Client: The target is a protein-tyrosine-phosphatase from Agrococcus, with this sequence: MPEPSPPRDADASGDDAVFRILTVCSGNLCRSPLAEQLLRARLSSPEWRDLAAVEVASAGTVARDGEPMDARAAGEADRLGLRDAGVHRTRRLRAEHVERADLVVAMAQEHRAACARLVPSATRRTFTLPELAAILTSLARADAPPLEQATGAGGAARLRAVVSAAGVERGMMPPWQGDELDIADPFRRGRLAHRRTARAVDGHVAVVAERLRELAQRR

The starting binder is a nanobody of 120 residues: EVQLVESGGGLVQAGGSLRLSCAASGFTFSINIMYWYRQAPGKEREWVAAINPGGNTFYADSVKGRFTISRDNSKNTVYLQMNSLKPEDTAVYYCNVYDKGSFDPEGRYWGQGTQVTVSS

Computed backbone of the complex, before any changes:
């Protein structure tokens, strides 16, 4: 029975090759599952073949375990061509989810704060989705020193360096308005609200995916 | 219940080839990253290869260029083609998955392993 503690993963090269993204909202019914599925699709694409295996998961700050994705949110996932909405089951956010993540992507500032309360050391790798898109865009334009210290490292290590740089760059961002860093909650709203939320998530995920790849491949 | 069953191991001369298979069930295969690990006698288990849902592959430096991971989502099966085998490749080979992602240690599952022995 292979129950030895799984490899001392710090010593095993396998976890060095895997980059882990956790998306977080309240119920794990609408926003965070959509972001999860969009990230998984984009980060499994051929453009990522030379970077890293990326694990993506989601959780909710007040979720009940085991519920399916919200039907309207799943409809938006289907419209976007995603095929894994039916597999989604809700999960309550726990500290070990945040601890294991290399990058935490919150749907709103309240979710970012909840993750930081559970695991204070994760604060520098925890962002809202719109915040992260803006930070990575800023970082991609700056001649930032020194992502080059990740040169020669595997793709996952280079992505971790990008996340570390994003944490530093946050302090240099312009002030932002109260809700401009939030993805609107479509729960119990009509189809138009769900469509608007899905478009926002899709747009920001596209930016995040592009910028992460670009920055991790920069030599 | 998640089950992973490896097969295809055996004894082979250095320079030879083997193809390992891992039949998977009890989880949604097509959205999960699948992994191969190995454990040589007296050593810690080490990662060998990974393949994501989109078919992108990743390898440990020690096997890059010699081993090829692949998957068949219609058969819920992951493969490891091992070429140019060396005595140092002698190990028990395991496939591995994190059902529900690698964020839950309780969601990590291993097969029973298959022995590969490379003679000089």
């Amino acid at each position: 029975m292979p129950e030895p503690s799984p490899p001392r993963d710090a010593d095993a090269s396998g976890d060095d090759a895997v980059f882990r993204i956790l998306t977080v909202c309240s119920g794990n019914l609408c926003r965070s599952p959509l972001a999860e599925q969009l990230l998984r699709a984009r980060l499994s694409s051929p453009e990522w073949r030379d970077l890293a295996a990326v694990e993506v998961a989601s959780a909710g700050t007040v979720a009940r375990d085991g519920e399916p994705m919200d039907a309207r949110a799943a409809g938006e996932a289907d419209r976007l061509g995603l095929r894994d909405a039916g597999v989604h089951r809700t999960r309550r956010l726990r500290a070990e989810h945040v601890e294991r993540a290399d990058l935490v992507v919150a749907m709103a500032q309240e979710h970012r704060a909840a993750c930081a309360r559970l695991v204070p050391s994760a604060t520098r790798r925890t962002f809202t989705l719109p915040e992260l898109a803006a930070i990575l865009t800023s970082l991609a334009r700056a001649d930032a020193p020194p992502l080059e210290q990740a040169t020669g490292a595997g793709g996952a290590a280079r992505l971790r360096a990008v996340v570390s740089a994003a944490g530093v760059e946050r302090g240099m961002m312009p002030p932002w308005q109260g809700d401009e860093l939030d993805i609107a909650d479509p729960f119990r709203r009509g189809r138009l609200a769900h469509r608007r939320t899905a478009r926002a998530v899709d747009g920001h995920v596209a930016v995040v995916a592009e910028r992460l790849r670009e920055l991790a491949q920069r030599r | 219940e998640v089950q992973l069953v490896e097969s295809g191991g055996g004894l082979v001369q250095a320079g030879g080839s083997l193809r390992l298979s891992c039949a998977a069930s009890g989880f949604t295969f097509s959205i999960n990253i699948m992994y191969w690990y190995r454990q040589a006698p007296g050593k810690e288990r080490e990662w060998v290869a990974a393949i994501n849902p989109g078919g992108n592959t990743f390898y440990a430096d020690s096997v890059k260029g010699r081993f090829t991971i692949s998957r068949d989502n219609s058969k819920n099966t992951v493969y490891l083609q091992m070429n140019s085998l060396k005595p140092e490749d002698t190990a028990v080979y395991y496939c591995n998955v994190y059902d529900k992602g690698s964020f839950d240690p309780e969601g990590r599952y291993w097969g029973q392993g298959t022995q590969v022995t490379v003679s000089s």

Numbering runs sequentially along each chain, without an antibody scheme. How does the binder sit?

Consultant: Every structure and outcome here is computed, and none comes from a binding measurement. In CDR1, binder I33 rests on the target strand running from A53 to E55, and binder Y35 hydrogen bonds to that E55. In CDR2, binder N56 and F58 lie along the target stretch from S44 to A53. In CDR3, binder F103 nestles among target residues including R20, L22, A57 and H97, while binder D104 forms a salt bridge with target R91.

Client: What does F103L in CDR3 do?

Consultant: It ranks worse than the start. The pose shifts, and leucine touches target D65, away from the site the phenylalanine fills. Binder K100 gains a salt bridge to target E36, but binder S102 loses target R20, and binder D104 loses its bridge to target R91. The aromatic ring may be needed to hold the starting arrangement. The start remains the current lead.

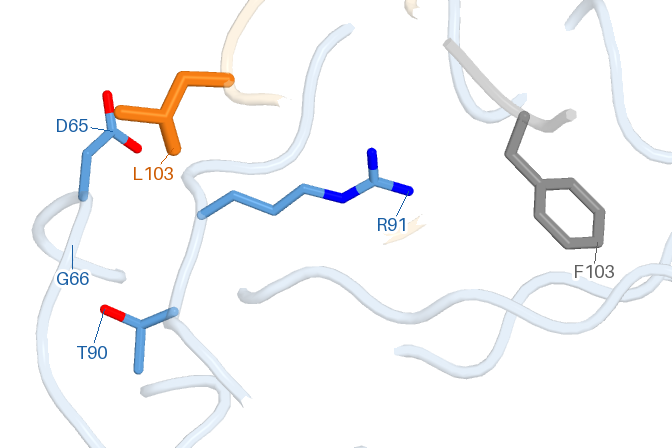
F103L near target D65 and R91, with the old binder laid onto the new pose, the old side chain gray, the new one orange and target residues blue. The close-ups each come from a single predicted structure, whose polar contacts are dashed; the text follows the consensus of the predictions, so the two can differ.

Client: And D104E, next door?

Consultant: Predicted binding is essentially unchanged, so the mutation is not kept. Glutamate retains the salt bridge to target R91 and the hydrogen bond to H97, and its longer side chain also reaches target R94. Either acid seems to suit this basic patch, and the added bridge brings no clear benefit.

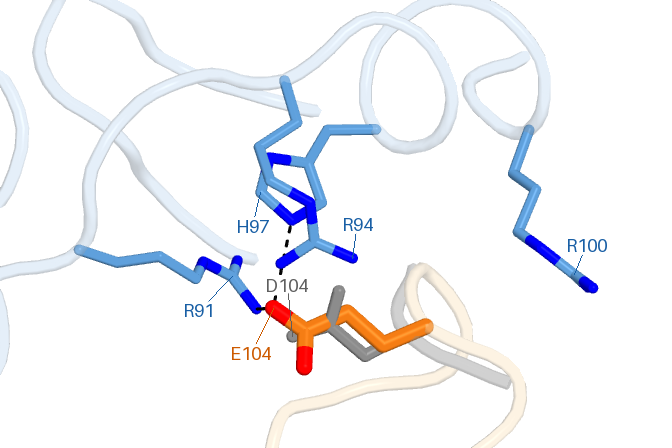
D104E beside target R91, R94, H97 and R100.

Client: What about T28R in CDR1 together with G101F in CDR3?

Consultant: The pair is predicted to be very damaging. In the current lead, binder T28 leans on target V87, and binder G101 only grazes target E55. The variant cannot be placed reliably, so its contacts are unknown. Both mutations add bulk that may not fit, but neither can be blamed alone.

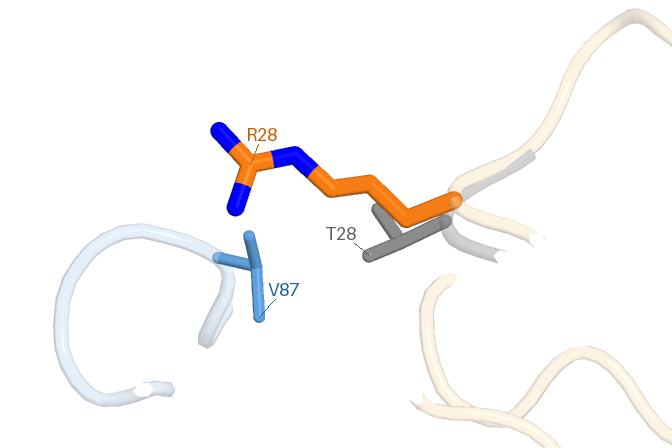
T28R with target V87.

Client: How does Y35I in CDR1 fare?

Consultant: It is predicted to bind far worse. Tyrosine lies against target V18 and hydrogen bonds to target E55, whereas isoleucine hardly reaches the valine and has no hydroxyl. A new hydrogen bond from binder Y98 to target R100 apparently cannot compensate. The short, branched side chain probably fits this space poorly.

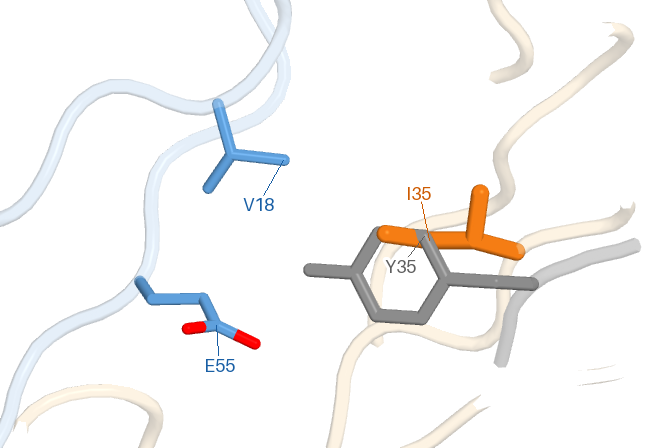
Y35I beside target V18 and E55.

Client: Suppose I33E in CDR1 is combined with R108P in CDR3?

Consultant: That ranks far worse, and no dependable pose emerges. Beforehand, binder I33 covers target A53, V54 and E55, while binder R108 just brushes target P6 and P7. Glutamate could repel target E55, or proline could distort CDR3, but this variant cannot separate the two.

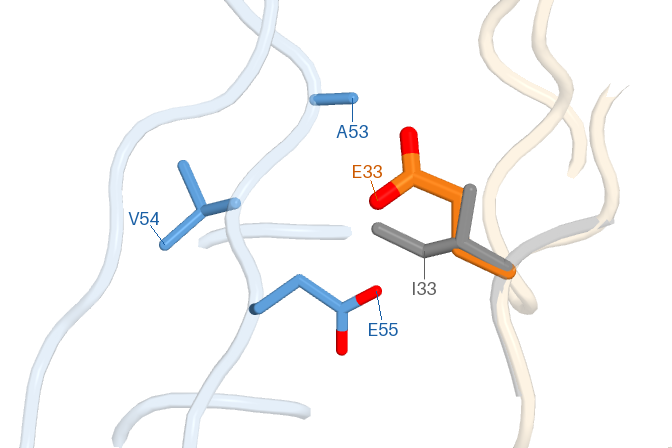
I33E near target A53, V54 and E55, with the variant laid onto the earlier design's pose.

Client: What happens with G101N in CDR3?

Consultant: Predicted binding is improved, and this becomes the current lead. Where glycine offers almost nothing, asparagine hydrogen bonds to the backbone of target V87 and R89 and rests against the latter. A small amide is well suited to pairing with a loop's exposed backbone. The pose also shifts: binder Y98 now meets target E55 and R91, and binder K100 forms a salt bridge with target E36, although binder S102 lets go of target R20. The gain may reflect this whole rearrangement.

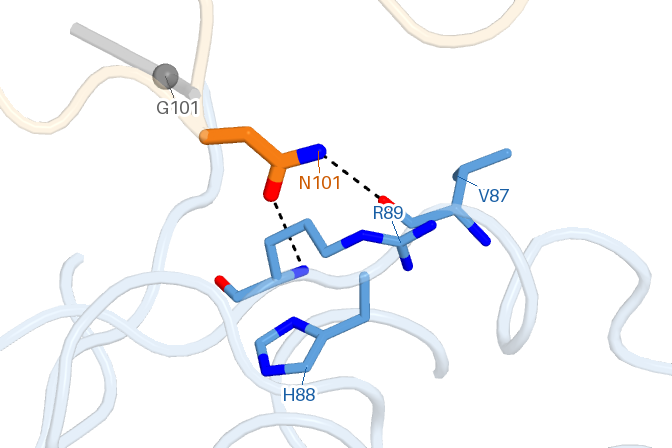
G101N beside target V87, H88 and R89, with the old binder laid onto the new pose.

Client: And N101W at that same position?

Consultant: It is predicted to be very harmful. Tryptophan touches target V87 and H88 but gives up asparagine's backbone hydrogen bonds. The pose moves, breaking the bonds from binder Y98 to target R91 and from binder K100 to target H88. This suggests that polar fit matters more here than surface area, and asparagine stays.

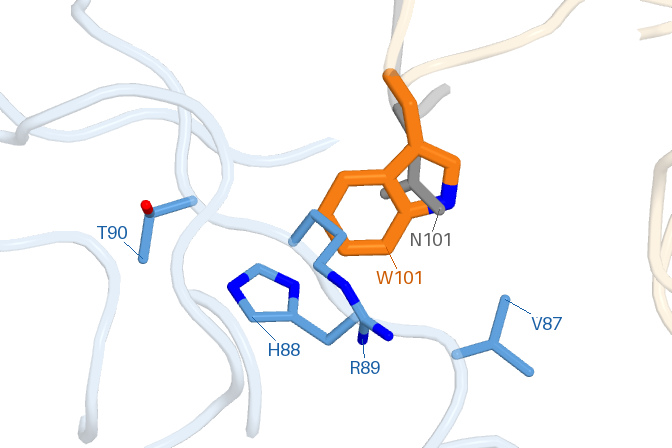
N101W beside target V87, H88, R89 and T90.

Client: Turning to CDR2, what does F58R do?

Consultant: Predicted binding is greatly reduced. Phenylalanine lies across target R49, A52 and A53. Arginine keeps the A52 contact and hydrogen bonds to the backbone of target D50 and L51, but nearby contacts suffer, including the bond from binder N56 to target S45. A flat, nonpolar ring probably seats this region better than a flexible, charged chain.

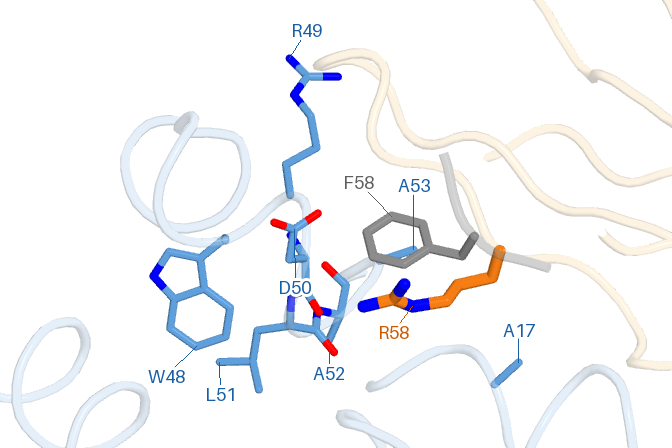
F58R along target W48 to A53.

Client: What about F58G with Y98E in CDR3?

Consultant: Together they rank far worse, leaving no trustworthy pose. They remove the ring at binder position 58 and also the tyrosine that contacts target E55 and R100 and hydrogen bonds to R91. Losing either aromatic could matter, as could placing an acid near target E55.

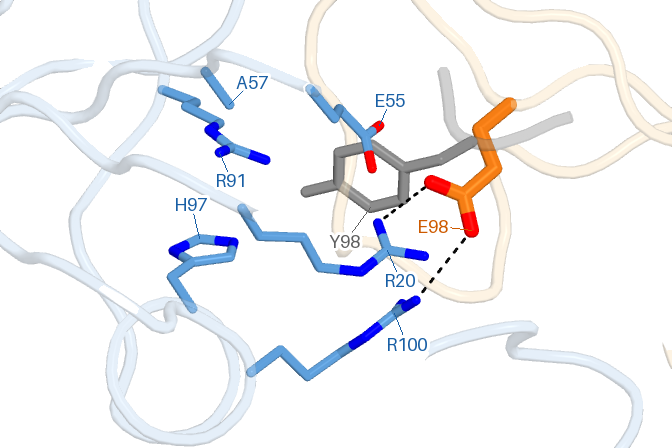
Y98E among target R20, E55, R91 and R100.

Client: How about I33N in CDR1?

Consultant: It is predicted to be tolerated, ranking about level with the current lead, and is not carried forward. Isoleucine's packing along target A53 to E55 gives way to a hydrogen bond with the backbone of target V54, and binder I31 regains target V87. It looks like an even trade of packing for polar contact.

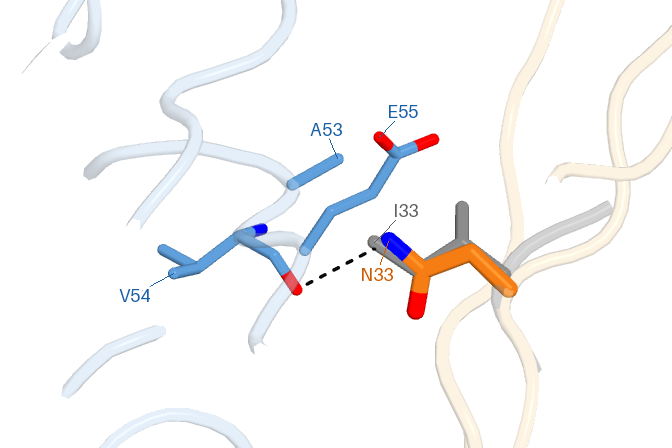
I33N beside target A53, V54 and E55.

Client: And N56R in CDR2?

Consultant: This variant is predicted to bind far worse. Asparagine hydrogen bonds to the backbone of target S44 and S45 and sits against target R49. With arginine, the binder has no reliable placement. It may be too long to reproduce those bonds, and it would bring positive charge close to target R49.

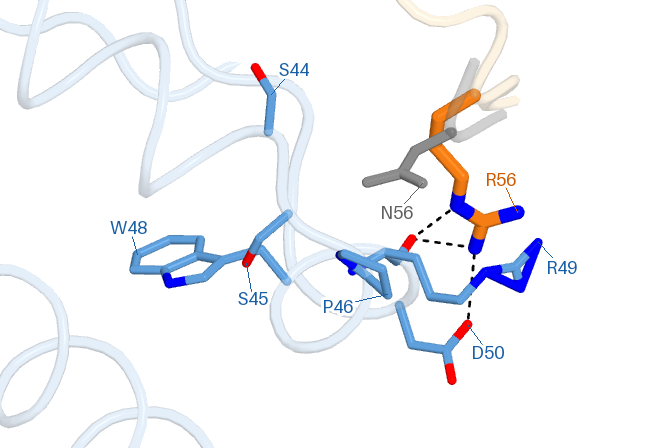
N56R with target S44, S45 and R49.

Client: What do Y98R and K100Q do together in CDR3?

Consultant: They are predicted to be strongly damaging. Binder R98 forms salt bridges with target D9 and E55, but it sits near the like charges of target R20 and R100 and lacks tyrosine's bond to target R91. Binder Q100 loses lysine's bridge to target E36 and the hydrogen bonds to target H88 and R91. Binder N101 also releases target R89. The new bridges seem a poor exchange for that network, though each mutation's share is unclear.

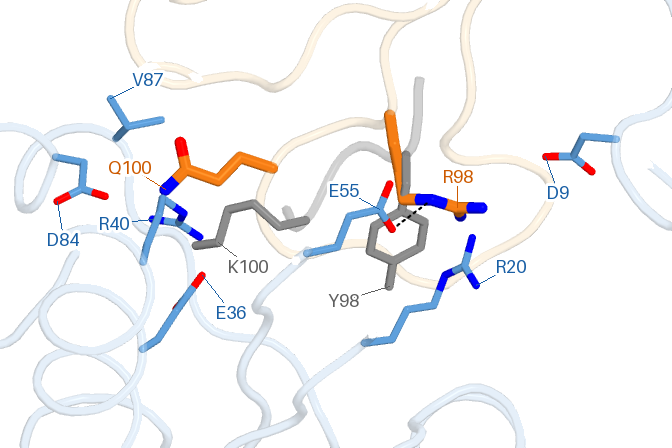
K100Q and Y98R among target D9, R20, E36, R40 and E55.

Client: What about I33T in CDR1 with E106D in CDR3?

Consultant: The combination is predicted to be advantageous, and both join G101N in the current lead. Threonine replaces isoleucine's packing with a hydrogen bond to the backbone of target V54. Binder N52 moves from target S44 to A52 and A53, and the backbone of binder I31 bonds to target R40. Neither acid at binder position 106 makes a lasting target contact. Threonine is the tempting explanation, but asparagine makes a similar bond without a gain, so the credit stays with the pair.

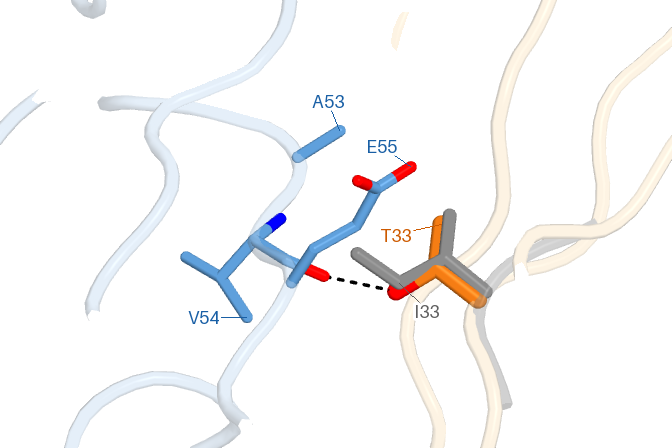
I33T beside target A53, V54 and E55.

Client: How does F103L fare in this background?

Consultant: Here it ranks better and enters the current lead. Phenylalanine now lies against target D65, G66 and R91, and leucine keeps D65 and R91. Those contacts do not explain the gain. They do suggest why the earlier penalty is gone: the ring has already left its original site, so replacing it no longer sacrifices that packing.

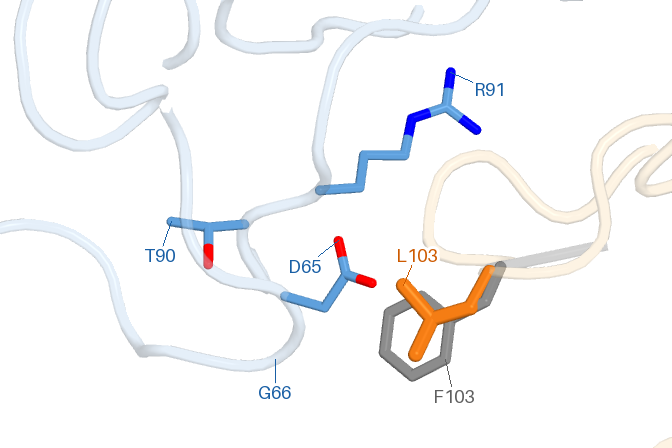
F103L beside target D65, G66, T90 and R91.

Client: And Y35M in CDR1?

Consultant: It is predicted to be harmless but no better, so tyrosine stays. Methionine retains the contact with target V18 while losing those with E55, and binder I31 stops packing against target R40. Since isoleucine scarcely reaches the valine and fares far worse, reaching it probably matters more than the hydrogen bond.

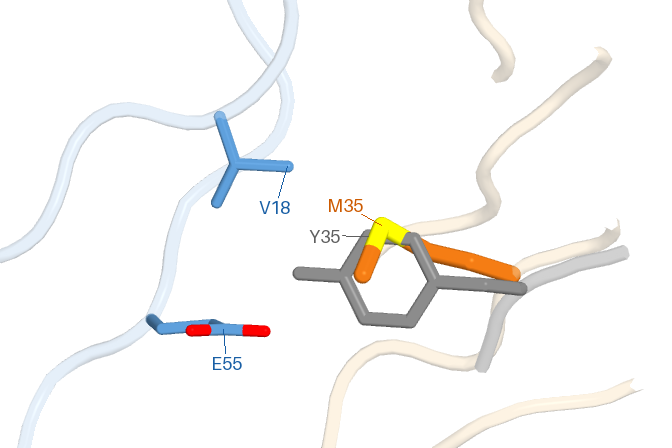
Y35M beside target V18 and E55.

Client: Which design is best overall?

Consultant: The one carrying I33T, G101N, F103L and E106D. It ranks far better than the start, and its interface is predicted with confidence: EVQLVESGGGLVQAGGSLRLSCAASGFTFSINTMYWYRQAPGKEREWVAAINPGGNTFYADSVKGRFTISRDNSKNTVYLQMNSLKPEDTAVYYCNVYDKNSLDPDGRYWGQGTQVTVSS

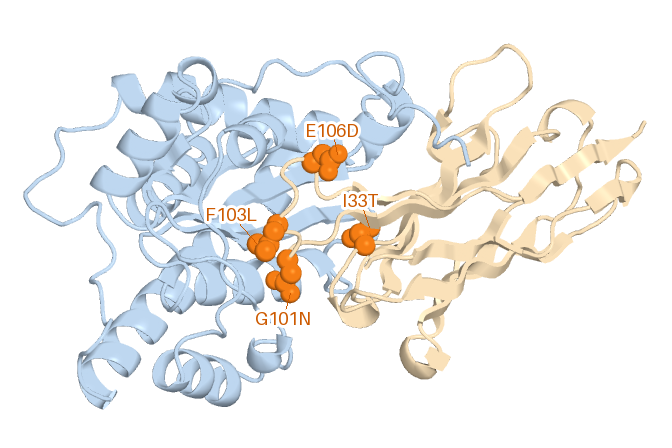
The whole final complex, with the target pale blue, the binder pale orange and side chains that differ from the start as orange spheres.

Client: So what does this target want from a binder?

Consultant: The predictions favor small polar side chains that pair with its backbone: binder N101 at target V87 and R89, and binder N56 at target S44 and S45. Binder T33 does likewise at target V54, though its benefit appears only alongside E106D. They also favor an aromatic ring at binder position 58, and a side chain at 35 long enough to pack against target V18. Binder Y98 and K100, which engage target E55, R91 and E36, look worth keeping, although neither is mutated alone. Leucine is preferred at binder position 103 only in the later, rearranged interface, and either acid serves at 104 in the starting pose.

The predictions disfavor arginine at binder positions 56 and 58, tryptophan at 101 and isoleucine at 35. More generally, they argue against adding a salt bridge or hydrogen bond at the cost of the contacts around it.